Scientist: The target is a Hedgehog/Intein (Hint) domain-containing protein from Alphaproteobacteria: MSCDLNNLSVLAYANGFTLWHYTTEDVDTDVDDADYFLDARDLLKVGDMILANTETAEASPKGGIFRVLAVSDTSVDVSNMTAVGATNT

The starting design is a 92-residue minibinder: SYQHLRLGNVEADARRKGDKWDVTIEETDEDGRTRTLKLTFPVDKFREISLDVDGSTVIVRITKKDGRVLVQRFPANANADSYEAEFARNLN

This is the structural model for those sequences.
Amino acid sequence: MSCDLNNLSVLAYANGFTLWHYTTEDVDTDVDDADYFLDARDLLKVGDMILANTETAEASPKGGIFRVLAVSDTSVDVSNMTAVGATNT
Amino acid sequence: SYQHLRLGNVEADARRKGDKWDVTIEETDEDGRTRTLKLTFPVDKFREISLDVDGSTVIVRITKKDGRVLVQRFPANANADSYEAEFARNLN
């Protein structure tokens, strides 16, 4: 399973840092696989963050943030997603 | 090759430097400070970089050798209708 590059966009950049948005129907635990963002390896840099909407076709879609941890010719290692808006009390 | 485009507060450059395409996006905020994004793409994987305008948005199209196209969008400020897009394209 791999990323859809049409759904990956720059939101903001400053100080050598890029904030991206990514939207997908895929599950956040598939998105954090090392080969998922491989096609974006020439765009993503270590230290970038990806604001994501995952599982967008589900009854309970998720939102969160991934951090780019490592980039190589064979992998893009991102963090597990840190959930945003998971607590609504 | 070389392309340059300015729309409002957004300026974009795309050029080939040896074995890489260099894309630079510069955005100026209302107090005159600039922020710069640099993207580089190896020419052995990427066939073409093109700059375009869609309304008040600067478009960067990045074409992979396999034909897939990445599109990045950089909105310019909303009061930019007095600005103009300028292409300088080197066809070599």

Where do they meet?

Colleague: The site includes nonpolar and aromatic target residues, Leu5, Val10, Tyr13, Trp20 and Leu43, and charged ones, Asp39, Arg41, Asp42 and Asp73. The binder starts with Leu37 and Phe74 against target Val10 and Tyr13, and Arg68 in a salt bridge with target Asp39. Its Gln72 hydrogen-bonds to the target backbone at Leu8 and Val10. All structures and effects on binding here are computed, not measured.

Scientist: Tell me whether changing binder leucine 37 to tryptophan leaves predicted binding better or worse.

Colleague: Worse. Leu37, on strand 4, rests against target Val10 and Tyr13, while the tryptophan variant has no reliable bound pose. The double ring may be too bulky for that space.

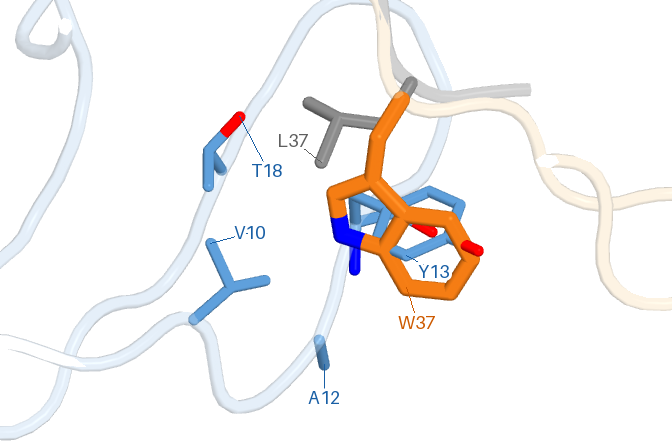
Leucine 37 to tryptophan, overlaid on the earlier pose, with the old side chain gray, the new one orange, and target Val10, Ala12, Tyr13 and Thr18 blue. Throughout, dashed lines are the polar contacts of just the one model drawn; the discussion ignores those that don't recur across predictions.

Scientist: What does glutamate 27 to tyrosine do to the binder's affinity?

Colleague: It lowers the predicted affinity. Glu27, on strand 3, lies against target Tyr13. With tyrosine the binder cannot be placed with confidence, so there are no new contacts to explain the loss.

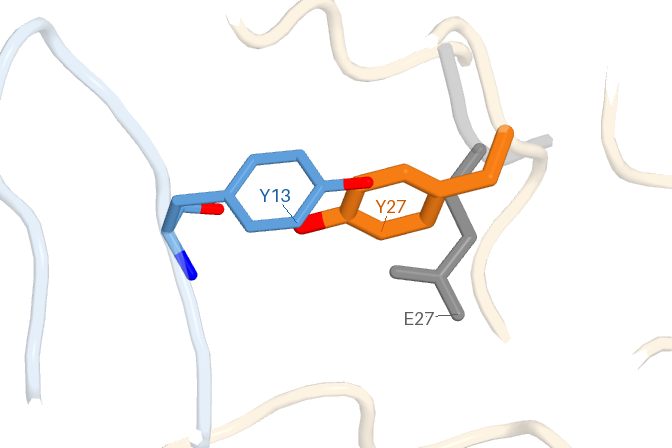
Glutamate 27 to tyrosine, overlaid on the earlier pose beside target Tyr13.

Scientist: Is the variant with lysine 45 to methionine predicted to bind more strongly?

Colleague: No, it is predicted to bind more weakly. Lys45 sits in a binder loop near target Arg41, another positive charge. Methionine removes that repulsion, yet the pose becomes uncertain. Perhaps a positive charge is useful here, given the target's nearby aspartates.

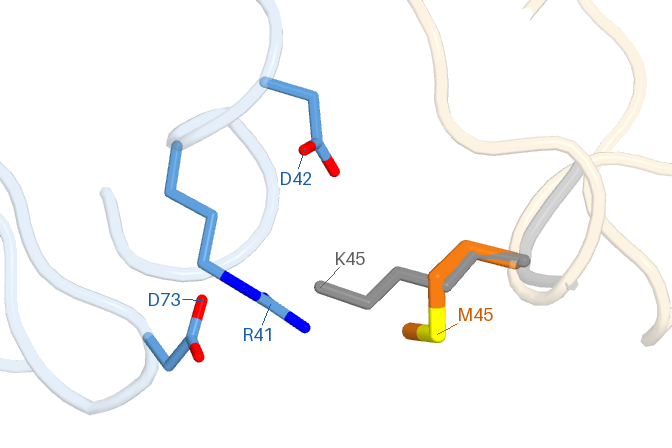
Lysine 45 to methionine, overlaid on the earlier pose near target Arg41, Asp42 and Asp73.

Scientist: Does lysine 45 to arginine make a worse binder than the starting design?

Colleague: No, its predicted binding is far better. Arg45 is still near the like charge of target Arg41, but now packs against that residue and forms salt bridges with target Asp42 and Asp73. Its broad guanidinium group probably spans partners that lysine cannot. Binder Ile25 loses contact with target Tyr13. This becomes the best design so far.

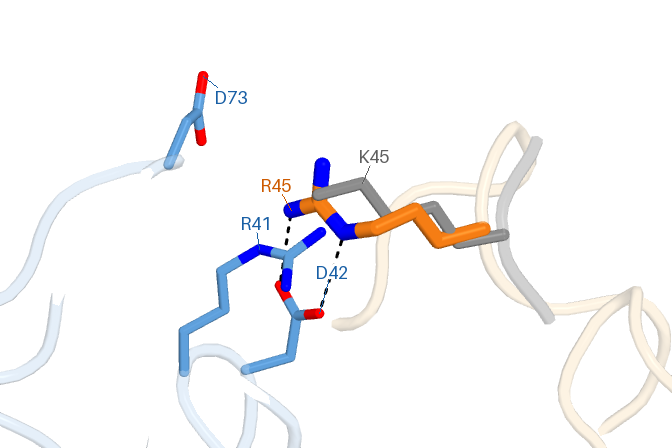
Lysine 45 to arginine, with target Arg41, Asp42 and Asp73.

Scientist: Building on that, does leucine 70 to phenylalanine leave binding better or worse?

Colleague: Better, by the prediction. In the Arg45 design, Leu70 on strand 7 touches only target Leu5. Phenylalanine keeps that contact and also reaches target Leu43, so the larger ring plausibly covers this nonpolar patch more fully. Phe70 is carried forward with Arg45.

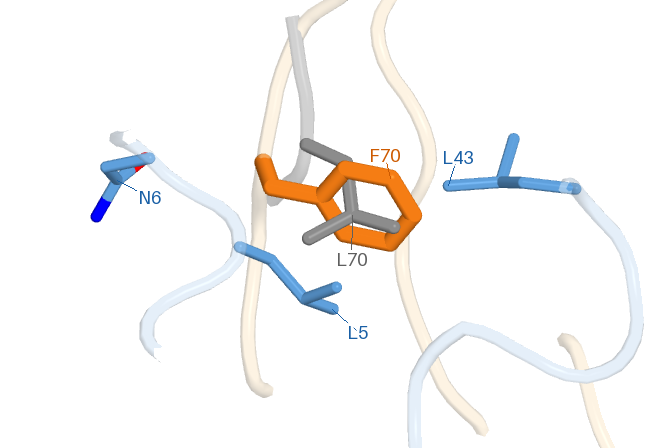
Leucine 70 to phenylalanine, with target Leu5, Asn6 and Leu43.

Scientist: What do phenylalanine 70 to leucine and phenylalanine 74 to alanine together do to affinity?

Colleague: They lower the computed affinity sharply. These strand 7 rings cover different target residues, Phe70 lying on Leu5 and Leu43, and Phe74 on Val10 and Tyr13. Without them, no dependable pose emerges. Lost nonpolar packing is a likely cause, though this step doesn't apportion it between the substitutions. Both rings stay.

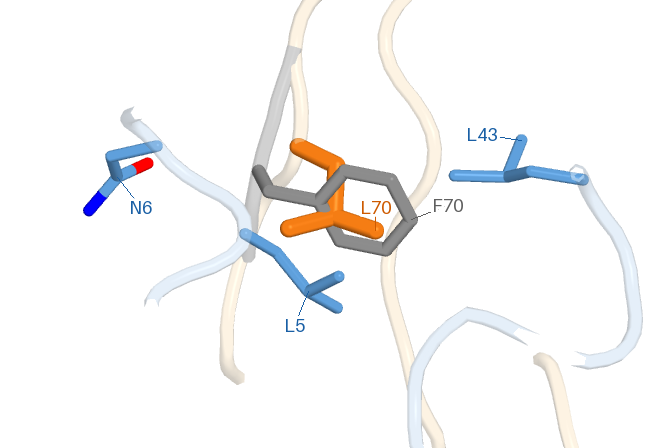
Phenylalanine 70 to leucine, with target Leu5, Asn6 and Leu43.

Scientist: Is arginine 35 to leucine predicted to strengthen binding?

Colleague: No, the prediction is comparable. Either side chain leans on target Tyr13 from strand 4, which suggests that this contact doesn't need a positive charge. Arg35 is retained.

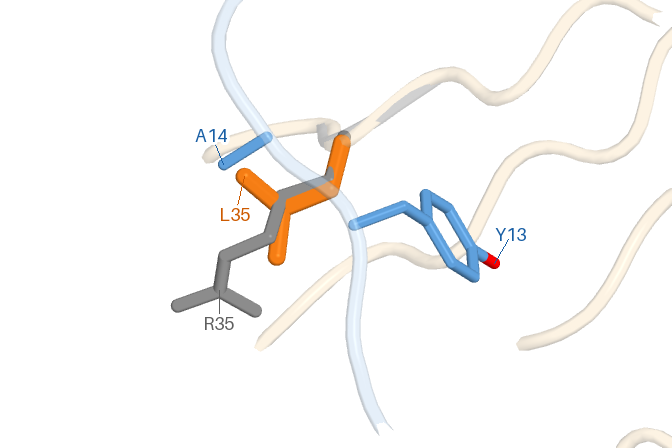
Arginine 35 to leucine, with target Tyr13 and Ala14.

Scientist: Is the variant with arginine 45 to lysine worse at binding than the best design so far?

Colleague: Yes, it is predicted to be far worse. Lysine gives up the salt bridges to target Asp42 and Asp73 and the packing against Arg41, while remaining near that residue's positive charge. Binder Ile25 regains target Tyr13, but binder Lys64 loses a hydrogen bond to the backbone of target Asp39. The reversal suggests that charge alone is insufficient at position 45.

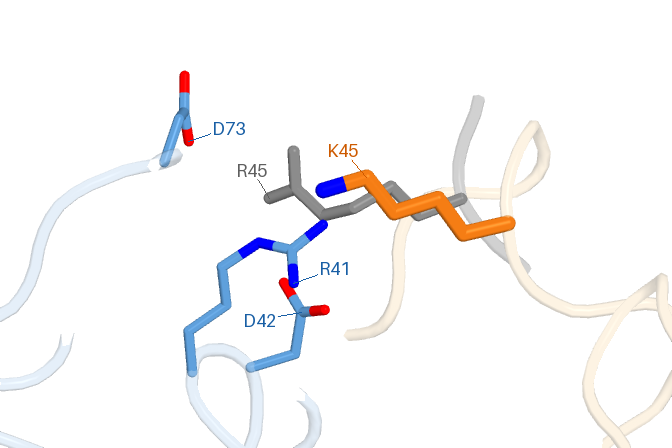
Arginine 45 to lysine, with target Arg41, Asp42 and Asp73.

Scientist: Tell me whether phenylalanine 74 to tyrosine makes binding better or worse.

Colleague: Worse, as modelled. The ring still meets target Val10 and Tyr13, but its neighbours' contacts change. Binder Leu37 loses Val10, and binder Gln72 loses its hydrogen bond to the Val10 backbone while gaining contact with target Leu43. Accommodating the added hydroxyl may disturb the surrounding fit.

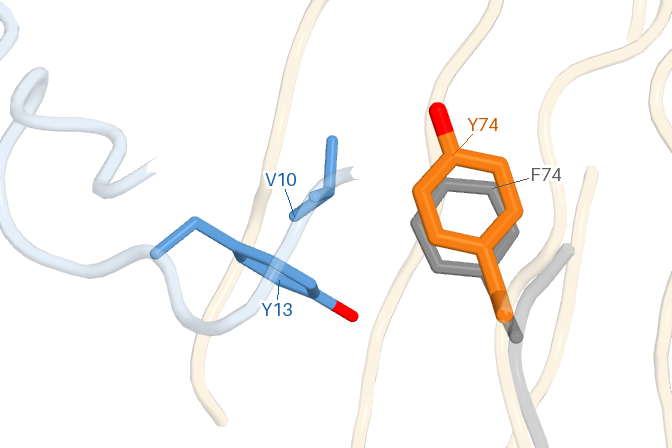
Phenylalanine 74 to tyrosine, with target Val10 and Tyr13.

Scientist: What does leucine 37 to isoleucine do to affinity?

Colleague: It greatly lowers the predicted affinity. Isoleucine keeps target Tyr13 but trades Val10 for Thr18. Elsewhere, binder Arg45 loses its salt bridge to target Asp73, and binder Phe70 comes off target Leu43. Isoleucine is the same size as leucine but branches closer to the backbone, so shape is the likely problem.

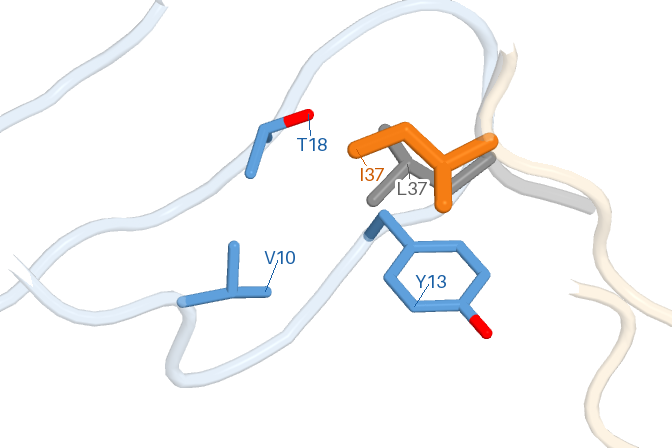
Leucine 37 to isoleucine, with target Val10, Tyr13 and Thr18.

Scientist: Is the binder expected to hold more tightly with proline 42 to glutamate?

Colleague: No, it is expected to bind much more weakly. Binder Pro42, on strand 4, sits against target Asp42, whereas glutamate hardly reaches it. Losing proline's rigid ring and putting a negative charge near an aspartate could both contribute.

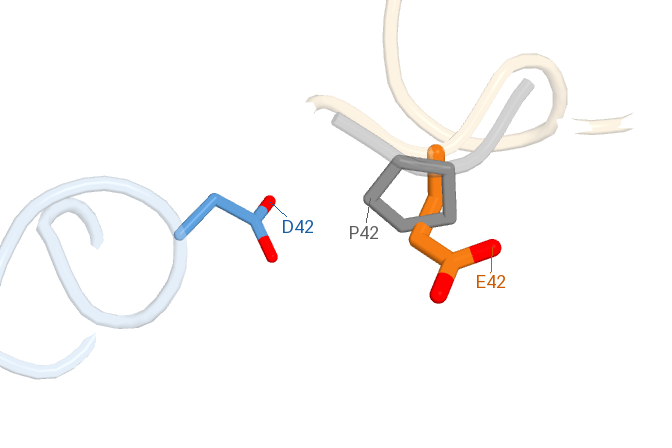
Binder proline 42 to glutamate, with target Asp42.

Scientist: Does combining phenylalanine 41 to leucine with arginine 68 to lysine give worse binding than the best design so far?

Colleague: No, predicted binding is better. On strand 4, Leu41 keeps the contact with target Asp42 but lets go of Leu43. On strand 7, Lys68 preserves the salt bridge to target Asp39 and adds packing against it. Binder Phe70 exchanges target Leu5 for Trp20.

There are apparent costs too. Binder Gln72 loses its hydrogen bond to the backbone of target Leu8, and binder Phe74 loses target Val10. Like charges also approach, binder Lys64 near target Arg41 and binder Asp66 near target Asp39. The repacking may outweigh all this, but neither substitution can be credited alone. Both join the best design so far.

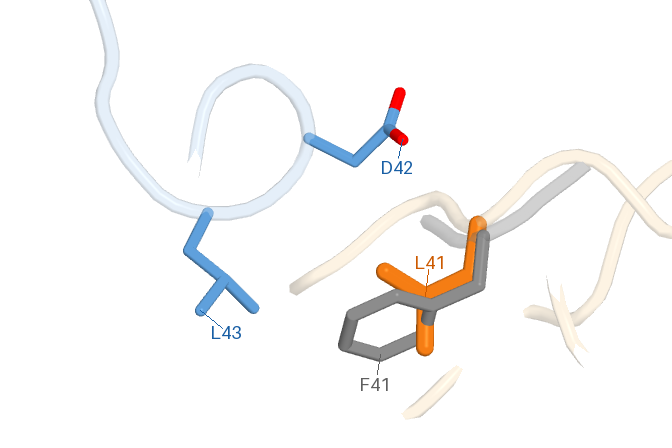
Phenylalanine 41 to leucine, with target Asp42 and Leu43.

Scientist: From there, does arginine 35 to glutamate leave binding better or worse?

Colleague: Neither, as computed binding is about equal. Glutamate keeps target Tyr13, touches Ala14 and hydrogen-bonds to the backbone of Asn15. These extra target contacts bring no clear gain, and Arg35 stays.

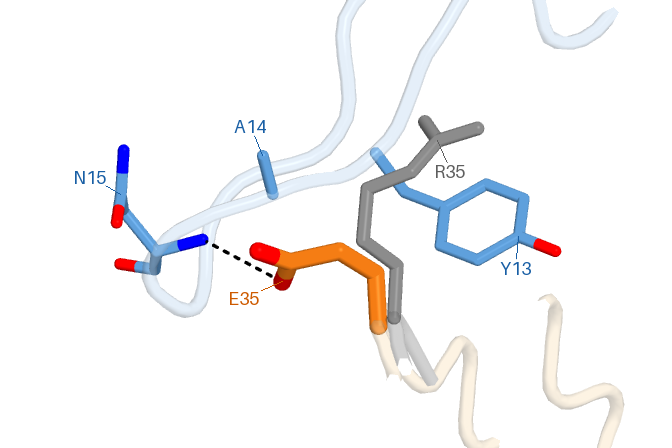
Arginine 35 to glutamate, with target Tyr13, Ala14 and Asn15.

Scientist: What does valine 69 to aspartate do to affinity?

Colleague: Nothing meaningful, since predicted affinity holds steady. Either residue at this strand 7 position only grazes target Leu5 and Asn6, which probably explains why a charge is tolerated. The design keeps Val69.

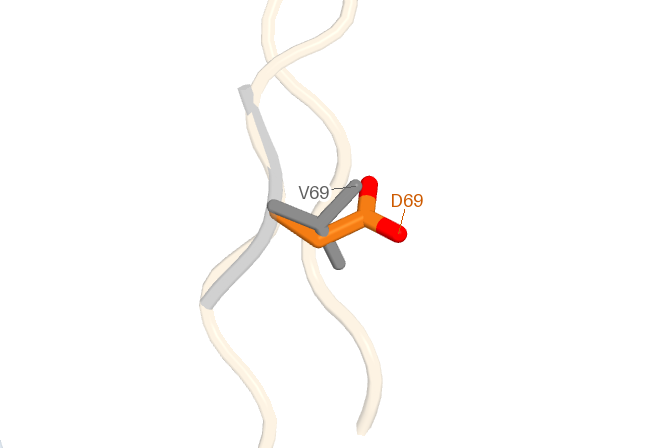
Valine 69 to aspartate, with no target residue close enough to be drawn.

Scientist: Is the variant with glutamate 27 to aspartate predicted to bind more strongly?

Colleague: No, it is predicted to be comparable. In the best design so far, Glu27 both touches target Tyr13 and hydrogen-bonds to it. The shorter aspartate keeps only the hydrogen bond, suggesting that this packing is dispensable. The substitution isn't adopted.

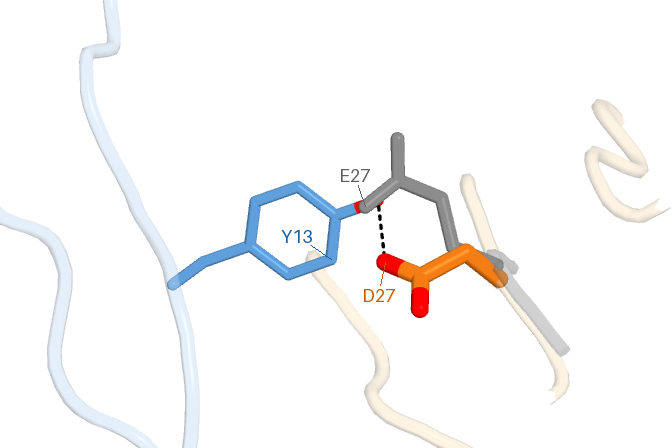
Glutamate 27 to aspartate, with target Tyr13.

Scientist: Is binding worse with glutamine 72 to histidine?

Colleague: Yes, far worse in the prediction. On strand 7, both residues lie against target Val10 and hydrogen-bond to its backbone, so the contacts don't explain the drop.

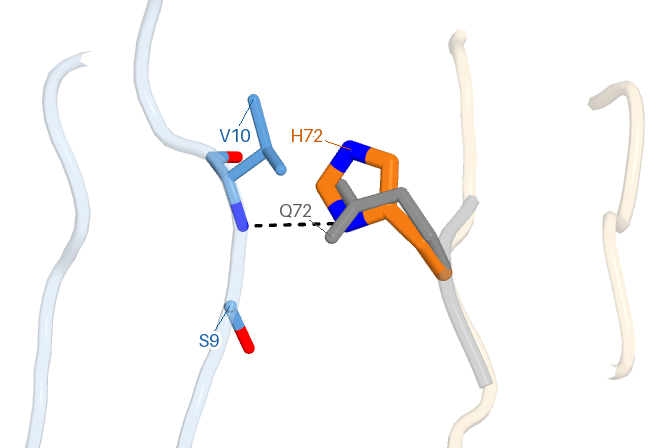
Glutamine 72 to histidine, with target Ser9 and Val10.

Scientist: Tell me whether arginine 45 to leucine, together with valine 69 to phenylalanine, leaves binding better or worse.

Colleague: Modelled binding is much worse. Arg45 engages target Arg41, Asp42 and Asp73, while Val69 only brushes target Leu5 and Asn6. With both replaced, the binder has no trustworthy placement. Leucine's inability to form salt bridges is a plausible cause, given the earlier steps at position 45, but the new ring at 69 may contribute.

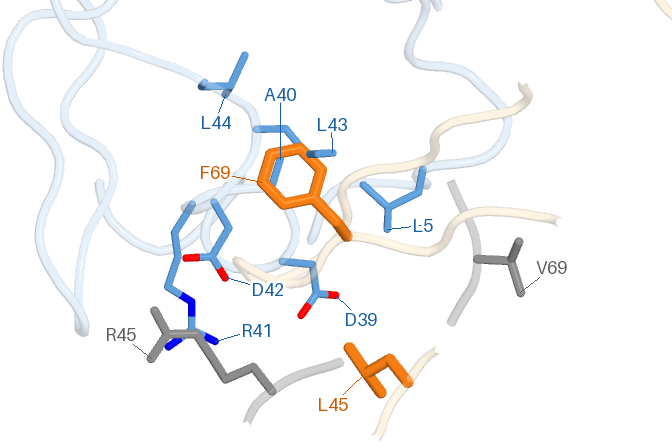
Arginine 45 to leucine and valine 69 to phenylalanine, overlaid on the earlier pose with target Leu5 and Asp39 through Leu44.

Scientist: What does lysine 64 to asparagine do to affinity?

Colleague: It leaves the expected affinity about the same. Lys64, on strand 6, hydrogen-bonds to the backbone of target Asp39 but sits near positive Arg41. Asparagine makes only glancing contact with target Leu5 and Asp39, and binder Lys68 loses its packing against Asp39. Relief from repulsion may offset the lost contacts. Lys64 stays.

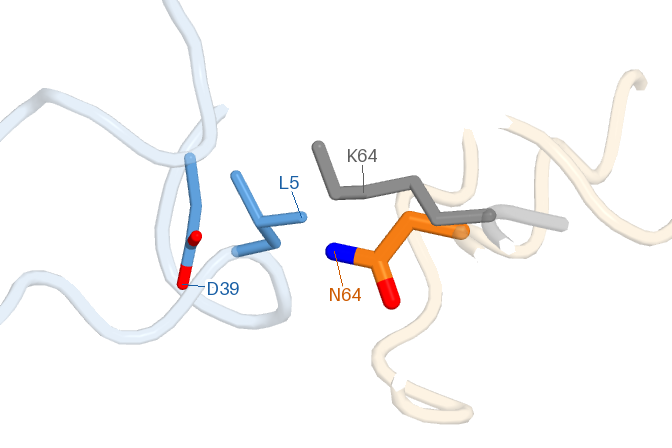
Lysine 64 to asparagine, with target Leu5 and Asp39.

Scientist: Which design comes out best overall?

Colleague: The one combining lysine 45 to arginine, leucine 70 to phenylalanine, phenylalanine 41 to leucine and arginine 68 to lysine. It is predicted to bind far better than the start, with a confidently modelled interface.

Its sequence is: SYQHLRLGNVEADARRKGDKWDVTIEETDEDGRTRTLKLTLPVDRFREISLDVDGSTVIVRITKKDGKVFVQRFPANANADSYEAEFARNLN

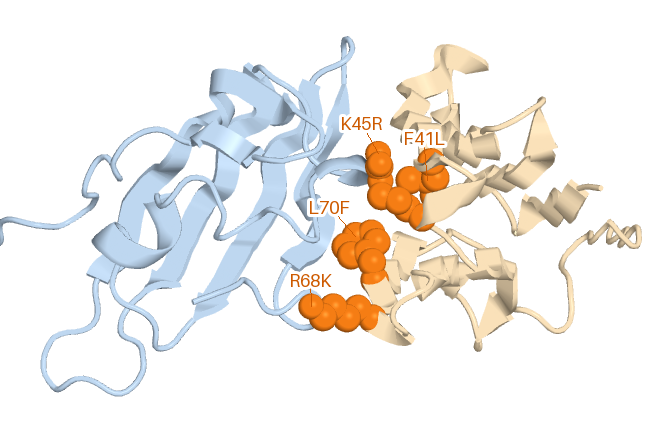
The whole final complex, with the target pale blue, the binder pale orange and the side chains that differ from the start as orange spheres.

Scientist: So what does this target want from a binder?

Colleague: At the charged patch, the predictions favor arginine at binder position 45, bridging target Asp42 and Asp73, and proline over glutamate at 42. They also favor Leu41 and Lys68 as a pair, against target Asp42 and Asp39 respectively.

On the nonpolar surface, they favor closely matched shapes: leucine at 37 against target Val10 and Tyr13, phenylalanine at 70 against target Trp20 and Leu43, and phenylalanine at 74 against Tyr13. For hydrogen bonds, they favor glutamine at 72 to the Val10 backbone, and either acidic side chain at 27 to Tyr13. Binder positions 35, 64 and 69 tolerate the single substitutions tried.

The predictions argue against lysine or methionine at 45, tryptophan or isoleucine at 37, tyrosine at 27 or 74, and histidine at 72. Several of these look conservative, so at the positions carrying this interface, similar chemistry is not enough to preserve predicted binding.